Editing a minibinder against an NYN domain-containing protein

The target was an NYN domain-containing protein from Pentapetalae.

Target sequence: MAEAPYMTAKTSVWWDIESCQIPRGFDAYGIAQNIGSALEKMNYCGPISIYAYGDVSRIPPTIQHALYSTGIALNHVPAGVKDASDKKILVDMLLRAVDIPAPATFMLISGDIDFSNALQQLRVRRYNIIFAQPQEGSALLVHAARTVWLWTSPLSWRKPSHTKRKLTTCFQ

Starting binder sequence: MDDFEYAFDDPLKKAYKKYYKKLAKKPSLSSDDIKEIMYELLDDNPDVSFNDVLSIFFFGMEKVKKYRRKKK

Modelled complex:
């Protein structure tokens, strides 16, 4: 649950599509609403901005359109370069901190473990950190975040008829 | 410029002196100025560590914060 300074603060969401993939069969038009509803349930009721990162050439045009039309900014990061998306997300997240003074909330949706020091430094500077991971993640990332959510794994994004129980928060 | 002088006492920061100097050059930096410098850092230095990116960025961020206080 959000503490008082973060209940109306801006929330910026940083989504690595490569490590936290859209479940097969899930309606991409619903992603922004699902993220927003999960934040609202935890009393993060401030304005939301969502930035997605991935290799645009590997994302179907229909999904690209769904993200664009629902207000998710898609940033191209070429596939096949280790750490390139992580460093781009890091720099863009830090740059957002220049424009959005604390108190503010940053939500990282990623399976990557190299962010732990960055998240801790942002937290020391009164940026609230929510980390959503595809499955059980690094203990260092979990320790650095105030709140850890489970991004529904690709198995949980299979059609509801597959009866996979969704793990909480970002998807129903 | 006490913070600037303090930053240059660190021998490890000399490896990225170019970027520290660019960040220190103006009394105020826009978000676009910082963005340009940080992207140049990544382009020029594909092996830069996450910790060095953080150190360079927060040096620039502290300059921006001080400038905003002075303009109030």
């Amino acid at each position: 649950m959000a503490e008082a300074p973060y209940m109306t603060a801006k929330t910026s969401v940083w989504w690595d599509i490569e490590s936290c993939q859209i479940p097969r069969g899930f309606d991409a038009y619903g992603i922004a609403q699902n993220i927003g509803s999960a934040l609202e349930k935890m009393n993060y009721c401030g304005p939301i901005s969502i930035y997605a990162y991935g290799d645009v050439s590997r994302i179907p045009p229909t999904i690209q359109h769904a993200l664009y039309s629902t207000g998710i900014a898609l940033n191209h990061v070429p596939a096949g370069v280790k750490d390139a998306s992580d460093k781009k997300i890091l720099v863009d997240m830090l740059l957002r901190a220049v424009d959005i003074p604390a108190p503010a909330t940053f939500m990282l949706i990623s399976g990557d473990i190299d962010f732990s020091n960055a998240l801790q430094q942002l937290r020391v500077r009164r940026y609230n950190i929510i980390f959503a991971q595809p499955q059980e993640g690094s203990a260092l990332l979990v320790h650095a975040a105030r709140t850890v959510w489970l991004w529904t794994s690709p198995l949980s994004w299979r059609k509801p008829s597959h009866t996979k129980r969704k793990l909480t928060t970002c998807f129903q | 410029m006490d913070d600037f002088e303090y930053a240059f006492d660190d021998p490890l920061k000399k490896a990225y002196k170019k970027y520290y100097k660019k960040l220190a050059k103006k009394p105020s930096l826009s978000s676009d100025d910082i963005k340009e410098i940080m992207y140049e850092l990544l382009d020029d230095n594909p092996d830069v560590s996450f910790n060095d990116v953080l150190s360079i960025f927060f040096f620039g961020m502290e300059k921006v914060k001080k400038y905003r206080r002075k303009k109030k």

All structures and effects of edits described here were computed predictions, not measurements.

The first variant changed binder tyrosine 39 to leucine. In the starting design, which served as the current lead, this helix 2 residue lay against target Val91 and hydrogen-bonded to target Asp92. Predicted affinity was far lower, and the edit was dropped. The variant could not be placed reliably on the target. Leucine has neither tyrosine's reach nor its hydroxyl, and either loss may have mattered.

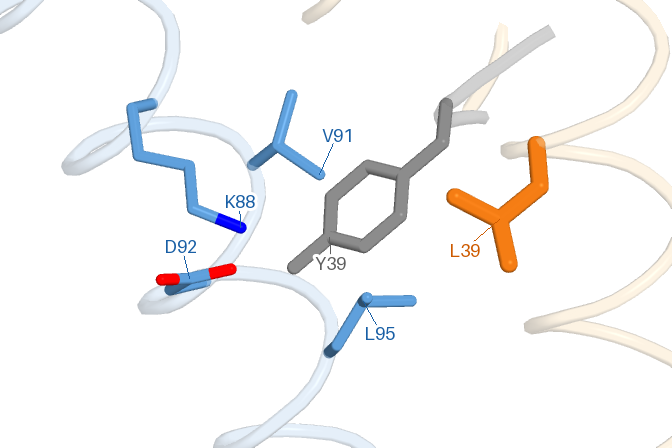
Tyrosine 39 to leucine, with the old side chain in gray, the new one in orange, and target Lys88, Val91, Asp92 and Leu95 in blue. In every panel, a dashed line is a polar contact in that particular model; the description keeps to bonds found in a majority of the models.

The next variant changed serine 30 to threonine and leucine 54 to alanine. Binder Ser30, in a loop, had no steady partner, while Leu54 in helix 3 touched target Leu94, Asn117 and Ala118. The result was a loss in predicted binding, and neither edit was kept. Thr30 found no partner either, and Ala54 only grazed the target, suggesting that a methyl group could not fill leucine's space.

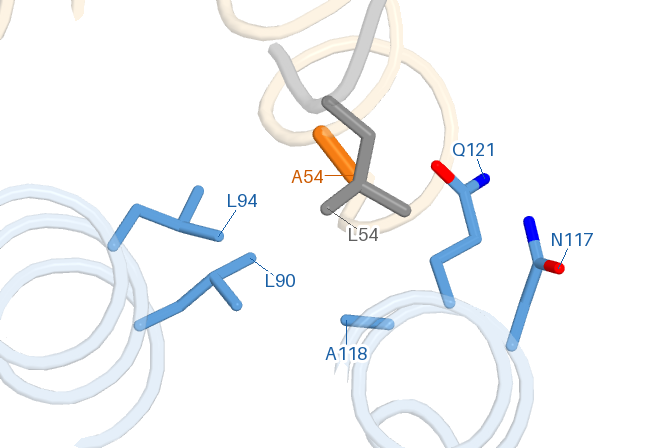
Leucine 54 to alanine, beside target Leu90, Leu94, Asn117 and Ala118.

Alanine 15 to isoleucine in helix 1, serine 49 to threonine in a loop, and serine 55 to alanine in helix 3 came together. None of the old residues touched the target consistently. After these edits, the binder gained predicted affinity and became the current lead. The new residues made no steady contacts either, but binder Lys35 left target Leu95 for a salt bridge with target Asp92 and a hydrogen bond to target Asn75, while binder Tyr39 left target Val91. The benefit may have been indirect and could not be assigned to any one edit.

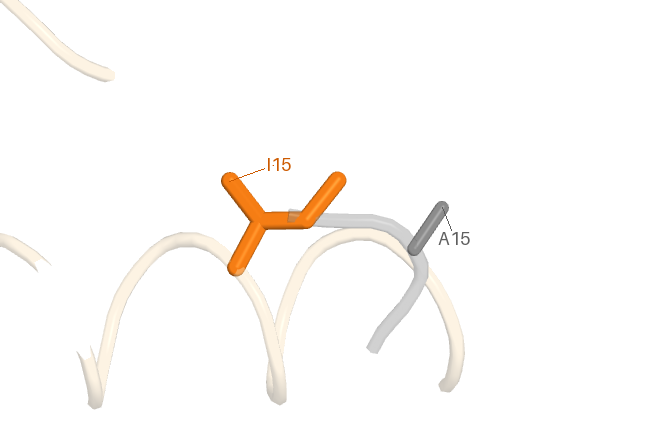
Alanine 15 to isoleucine, with the old binder laid onto the new pose and no target residue near enough to draw.

Another variant changed tyrosine 39 to aspartate and phenylalanine 57 to serine. Binder Tyr39 now touched target Lys88 and hydrogen-bonded to target Asp92, and Phe57 in helix 3 rested on target Leu94 and Leu95. Versus the current lead, the variant was predicted to bind far worse and was discarded. No dependable complex emerged. A negative charge near target Asp92 and a small polar group facing leucines were both plausible causes.

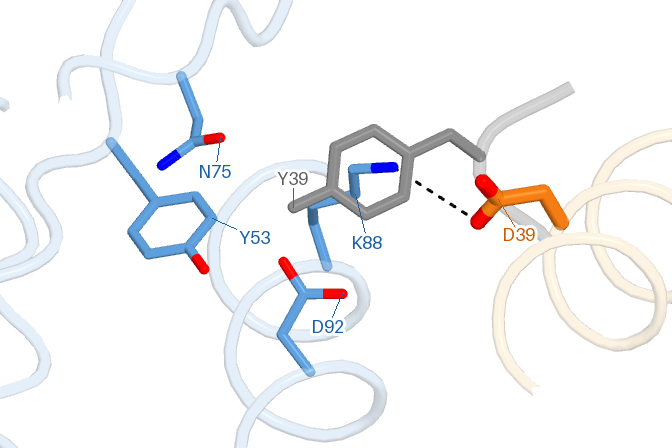
Tyrosine 39 to aspartate, beside target Tyr53, Asn75, Lys88 and Asp92.

Aspartate 43 to asparagine altered a helix 2 residue that formed a salt bridge with target Lys88. The edit appeared to leave computed affinity far lower, and it was not kept. Binder Asn43 had no steady contact, and binder Lys35 lost its hydrogen bond to target Asn75. Since asparagine is about the size of aspartate but neutral, the charge was probably what mattered.

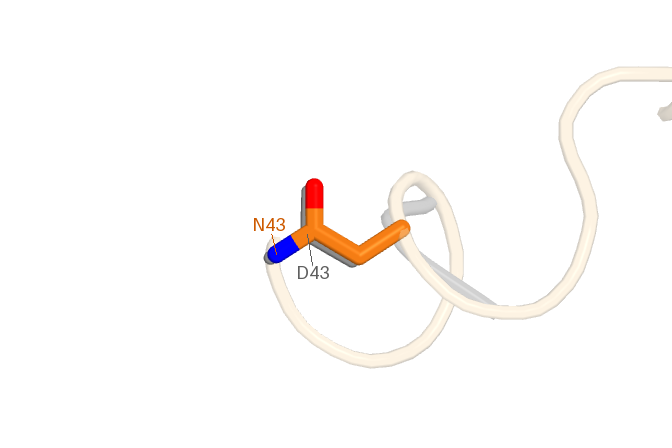
Aspartate 43 to asparagine, with the old binder laid onto the new pose and no target residue within drawing range.

Next came serine 31 to alanine, aspartate 47 to leucine and phenylalanine 57 to alanine. In the binder, Ser31 in helix 2 hydrogen-bonded to target Asp99, loop residue Asp47 brushed target Lys87, and Phe57 covered target Leu94 and Leu95. Predicted affinity fell far below that of the current lead, which stayed. The bound position became uncertain. Removing the ring may have cost nonpolar packing, though the other edits could have contributed.

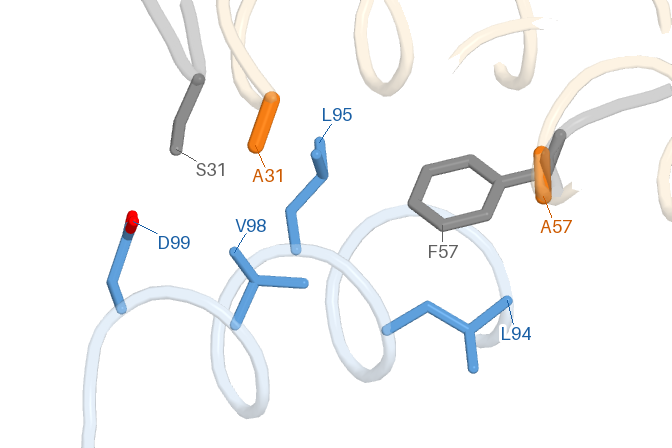
Phenylalanine 57 to alanine and serine 31 to alanine, laid onto the earlier pose beside target Leu94, Leu95, Val98 and Asp99.

Tyrosine 39 to leucine was then tried on the current lead, where the tyrosine lay against target Lys88 and Asp92 and hydrogen-bonded to the latter. The result was a large loss in modelled binding, and the edit was dropped. Again there was no reliable placement, suggesting that a hydrophobic side chain alone could not replace this tyrosine.

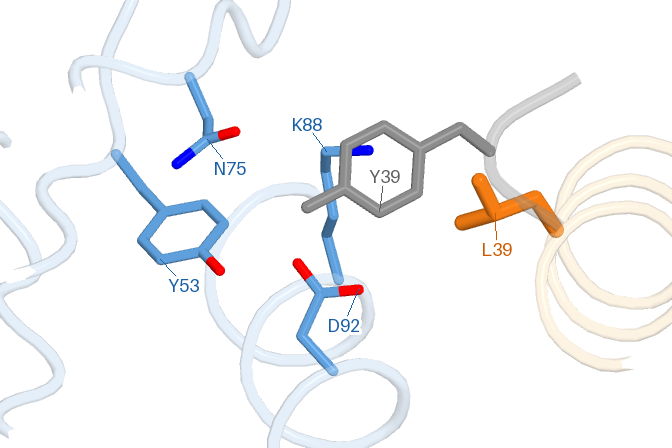
Tyrosine 39 to leucine, beside target Tyr53, Asn75, Lys88 and Asp92.

Asparagine 51 to glycine removed a helix 3 side chain that had no steady contact in the current lead. After this edit, the binder showed a gain in predicted affinity and became the current lead. The backbone of Gly51 hydrogen-bonded to target Asn117, and the binder shifted. Its Lys35 moved onto target Val91 and Leu95, its Met38 reached target Leu90, and its Ser31 let go of target Asp99. Removing the side chain may have let the helices settle closer to the nonpolar surface.

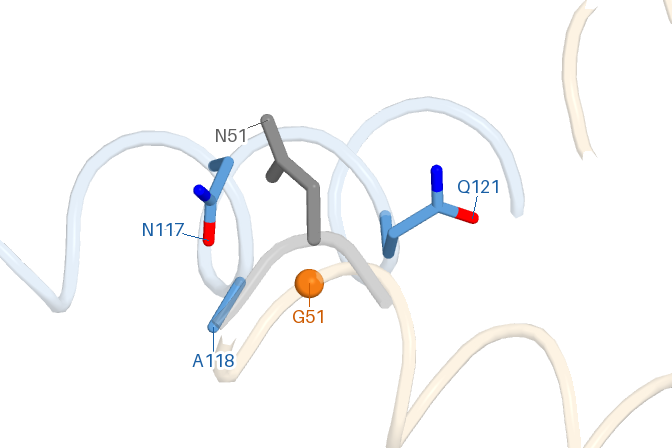
Asparagine 51 to glycine, with the old binder laid onto the new pose beside target Asn117, Ala118 and Gln121.

The following variant combined tyrosine 39 to phenylalanine, valine 53 to threonine and leucine 54 to phenylalanine. Binder Tyr39 now touched target Val91. In helix 3, Val53 met target Leu90, and Leu54 sat among target Leu90, Leu94, Ala118, Gln121 and Leu122. Versus the current lead, the variant was expected to bind far worse and was set aside. Its contacts could not be trusted. The lost hydroxyl at 39, added polarity at 53 or crowding at 54 could each have been responsible.

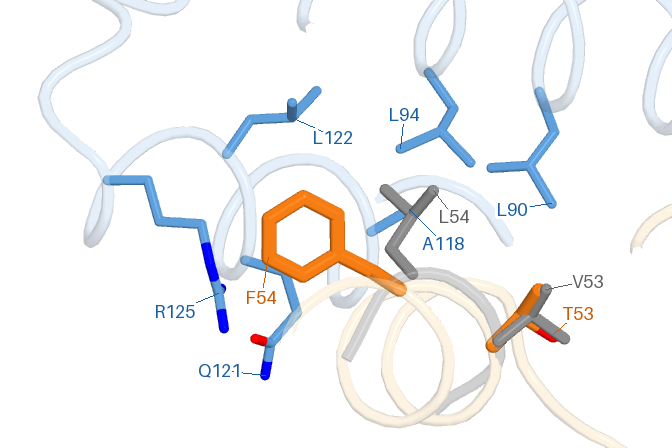
Leucine 54 to phenylalanine and valine 53 to threonine, laid onto the earlier pose beside target Leu90, Leu94, Ala118 and Leu122.

Phenylalanine 58 to isoleucine replaced a helix 3 ring that contacted target Leu94, Ala97, Leu122 and Arg125. This seemed to leave predicted affinity far lower, so the phenylalanine stayed. No convincing bound arrangement was found. Isoleucine is also hydrophobic, but its shorter, branched shape probably could not span the same surface.

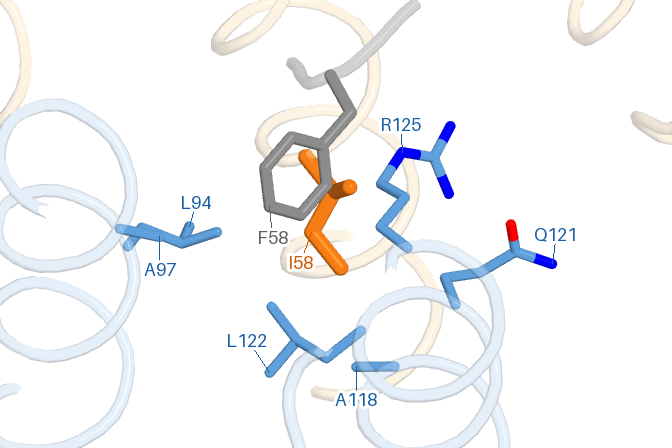
Phenylalanine 58 to isoleucine, beside target Leu94, Ala97, Leu122 and Arg125.

Threonine 49 to tryptophan was paired with phenylalanine 50 to lysine. Binder Thr49 skimmed target Asn117, and Phe50 in helix 3 touched target Asp86, Leu90, Asp114 and Phe115. Predicted affinity was higher, and this variant became the current lead. Trp49 rested on target Asn117, while Lys50 kept the contacts with target Asp86, Leu90 and Phe115 and added a salt bridge to that aspartate. Lysine's hydrocarbon stem and charged tip plausibly suited this partly nonpolar, partly acidic patch, though neither edit was tested alone.

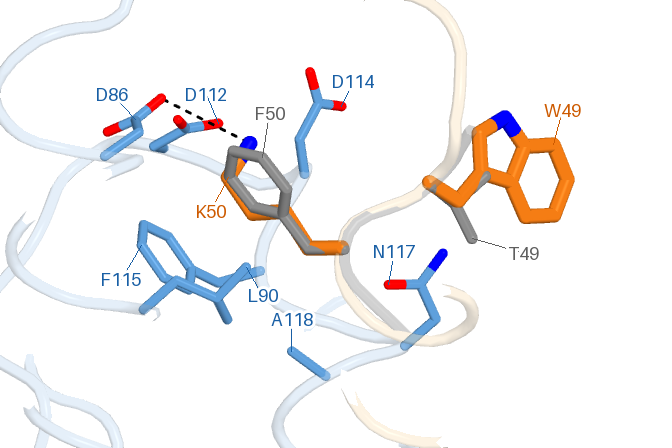
Phenylalanine 50 to lysine and threonine 49 to tryptophan, beside target Asp86, Leu90, Phe115 and Asn117.

Leucine 54 to alanine was next made by itself, with the leucine still among target Leu90, Leu94, Ala118, Gln121 and Leu122. The result was a loss in computed binding, and the leucine was retained. Ala54 no longer reached target Leu90 or Leu122, and binder Met38 lost target Leu90 and Leu94. Leucine's bulk therefore seemed to fill its own site and support the packing nearby.

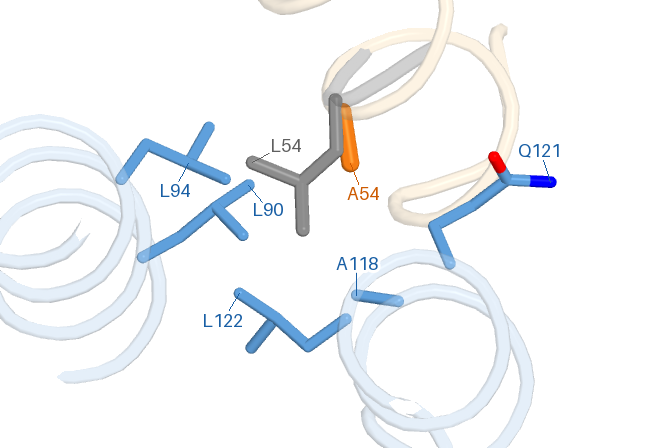
Leucine 54 to alanine, beside target Leu90, Leu94, Ala118, Gln121 and Leu122.

Serine 31 to histidine and leucine 42 to methionine, both in helix 2, were then combined with leucine 54 to alanine. Binder Ser31 grazed target Leu95, Leu42 lay on target Lys87, and Leu54 occupied the same site as before. After these edits, the binder lost predicted affinity, and none was carried forward. His31 touched target Leu95 and hydrogen-bonded to target Asp99, and Met42 stayed on target Lys87. This apparently did not make up for the packing lost at binder Ala54 and Met38.

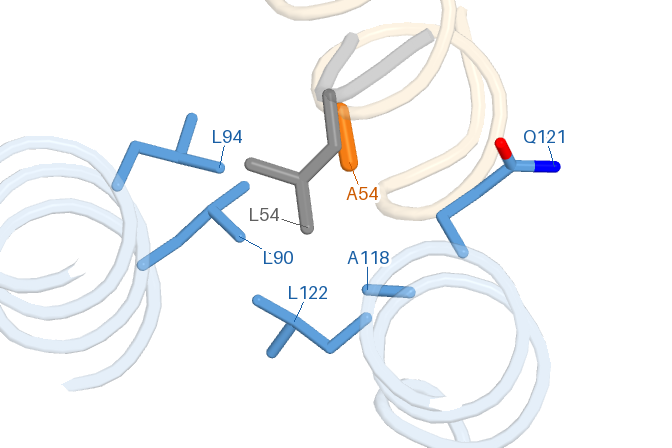
Leucine 54 to alanine in the combined variant, beside target Leu90, Leu94, Ala118, Gln121 and Leu122.

Another variant changed aspartate 43 to glutamate and phenylalanine 57 to methionine. Binder Asp43 by now formed its salt bridge with target Lys87, and binder Phe57 touched target Leu94. Versus the current lead, the variant was predicted to bind about equally well and did not replace it. Both contacts survived, and binder Met61 gained one with target Leu94. Preserving the charge at 43 and nonpolar bulk at 57 was probably enough.

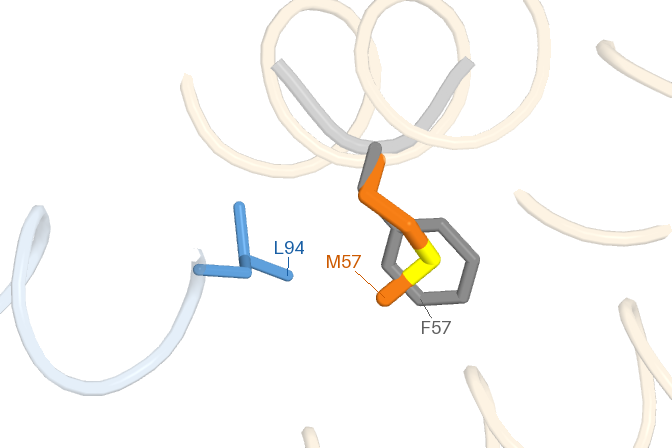
Phenylalanine 57 to methionine, beside target Leu94.

Methionine 38 to leucine was tried with tryptophan 49 to serine. Binder Met38 in helix 2 lay across target Leu90, Val91 and Leu94, and binder Trp49 rested on target Asn117. The pair appeared to leave modelled affinity far lower and was dropped. Leu38 missed target Leu90, Ser49 hardly reached target Asn117, and binder Val53, Leu54 and Met61 also lost packing. Methionine's flexible reach, tryptophan's broad ring, or both may have helped seat the binder.

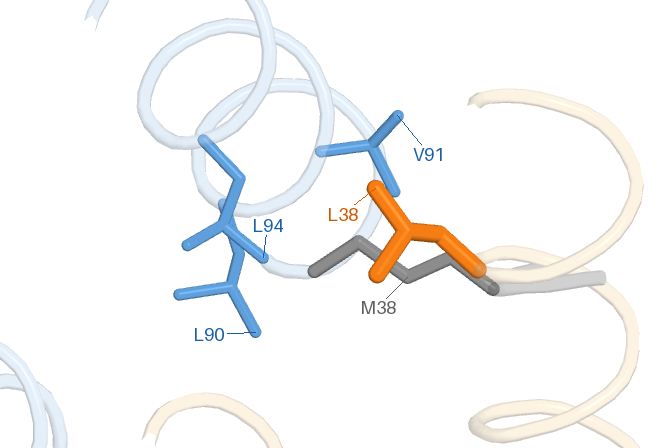
Methionine 38 to leucine, beside target Leu90, Val91 and Leu94.

The best design carried alanine 15 to isoleucine, serine 49 to tryptophan (by way of threonine), phenylalanine 50 to lysine, asparagine 51 to glycine and serine 55 to alanine. It was predicted to bind far better than the start, and its interface was modelled with confidence.

Final binder sequence: MDDFEYAFDDPLKKIYKKYYKKLAKKPSLSSDDIKEIMYELLDDNPDVWKGDVLAIFFFGMEKVKKYRRKKK

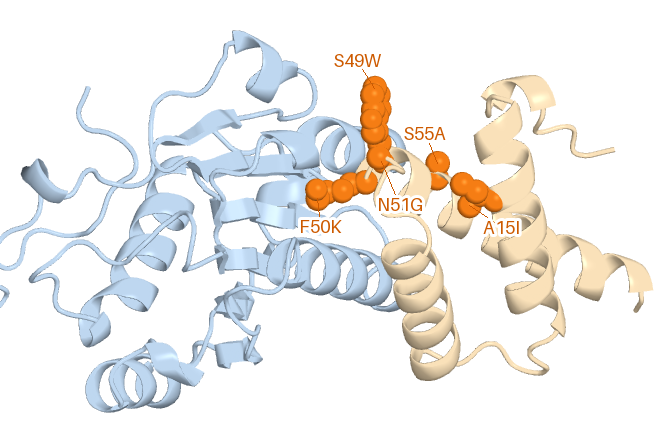
The whole final complex, with the target in pale blue, the binder in pale orange and the side chains that differ from the start as orange spheres.

The predictions favored a binder that covered the target's nonpolar surface around Leu90, Val91, Leu94, Leu95 and Leu122 with helices 2 and 3. Single edits supported tyrosine at binder position 39, leucine at 54 and phenylalanine at 58. Combined edits suggested methionine at 38 and a large nonpolar residue, phenylalanine or methionine, at 57.

Around that core, the predictions favored an acidic residue at binder position 43, facing target Lys87 or Lys88, and glycine at 51, beside target Asn117. Tryptophan at 49 and lysine at 50 were favored as a pair, meeting target Asn117 and Asp86. The changes to avoid were shrinking the core side chains, neutralizing position 43, and replacing the rings at 39 or 58 with branched aliphatic groups.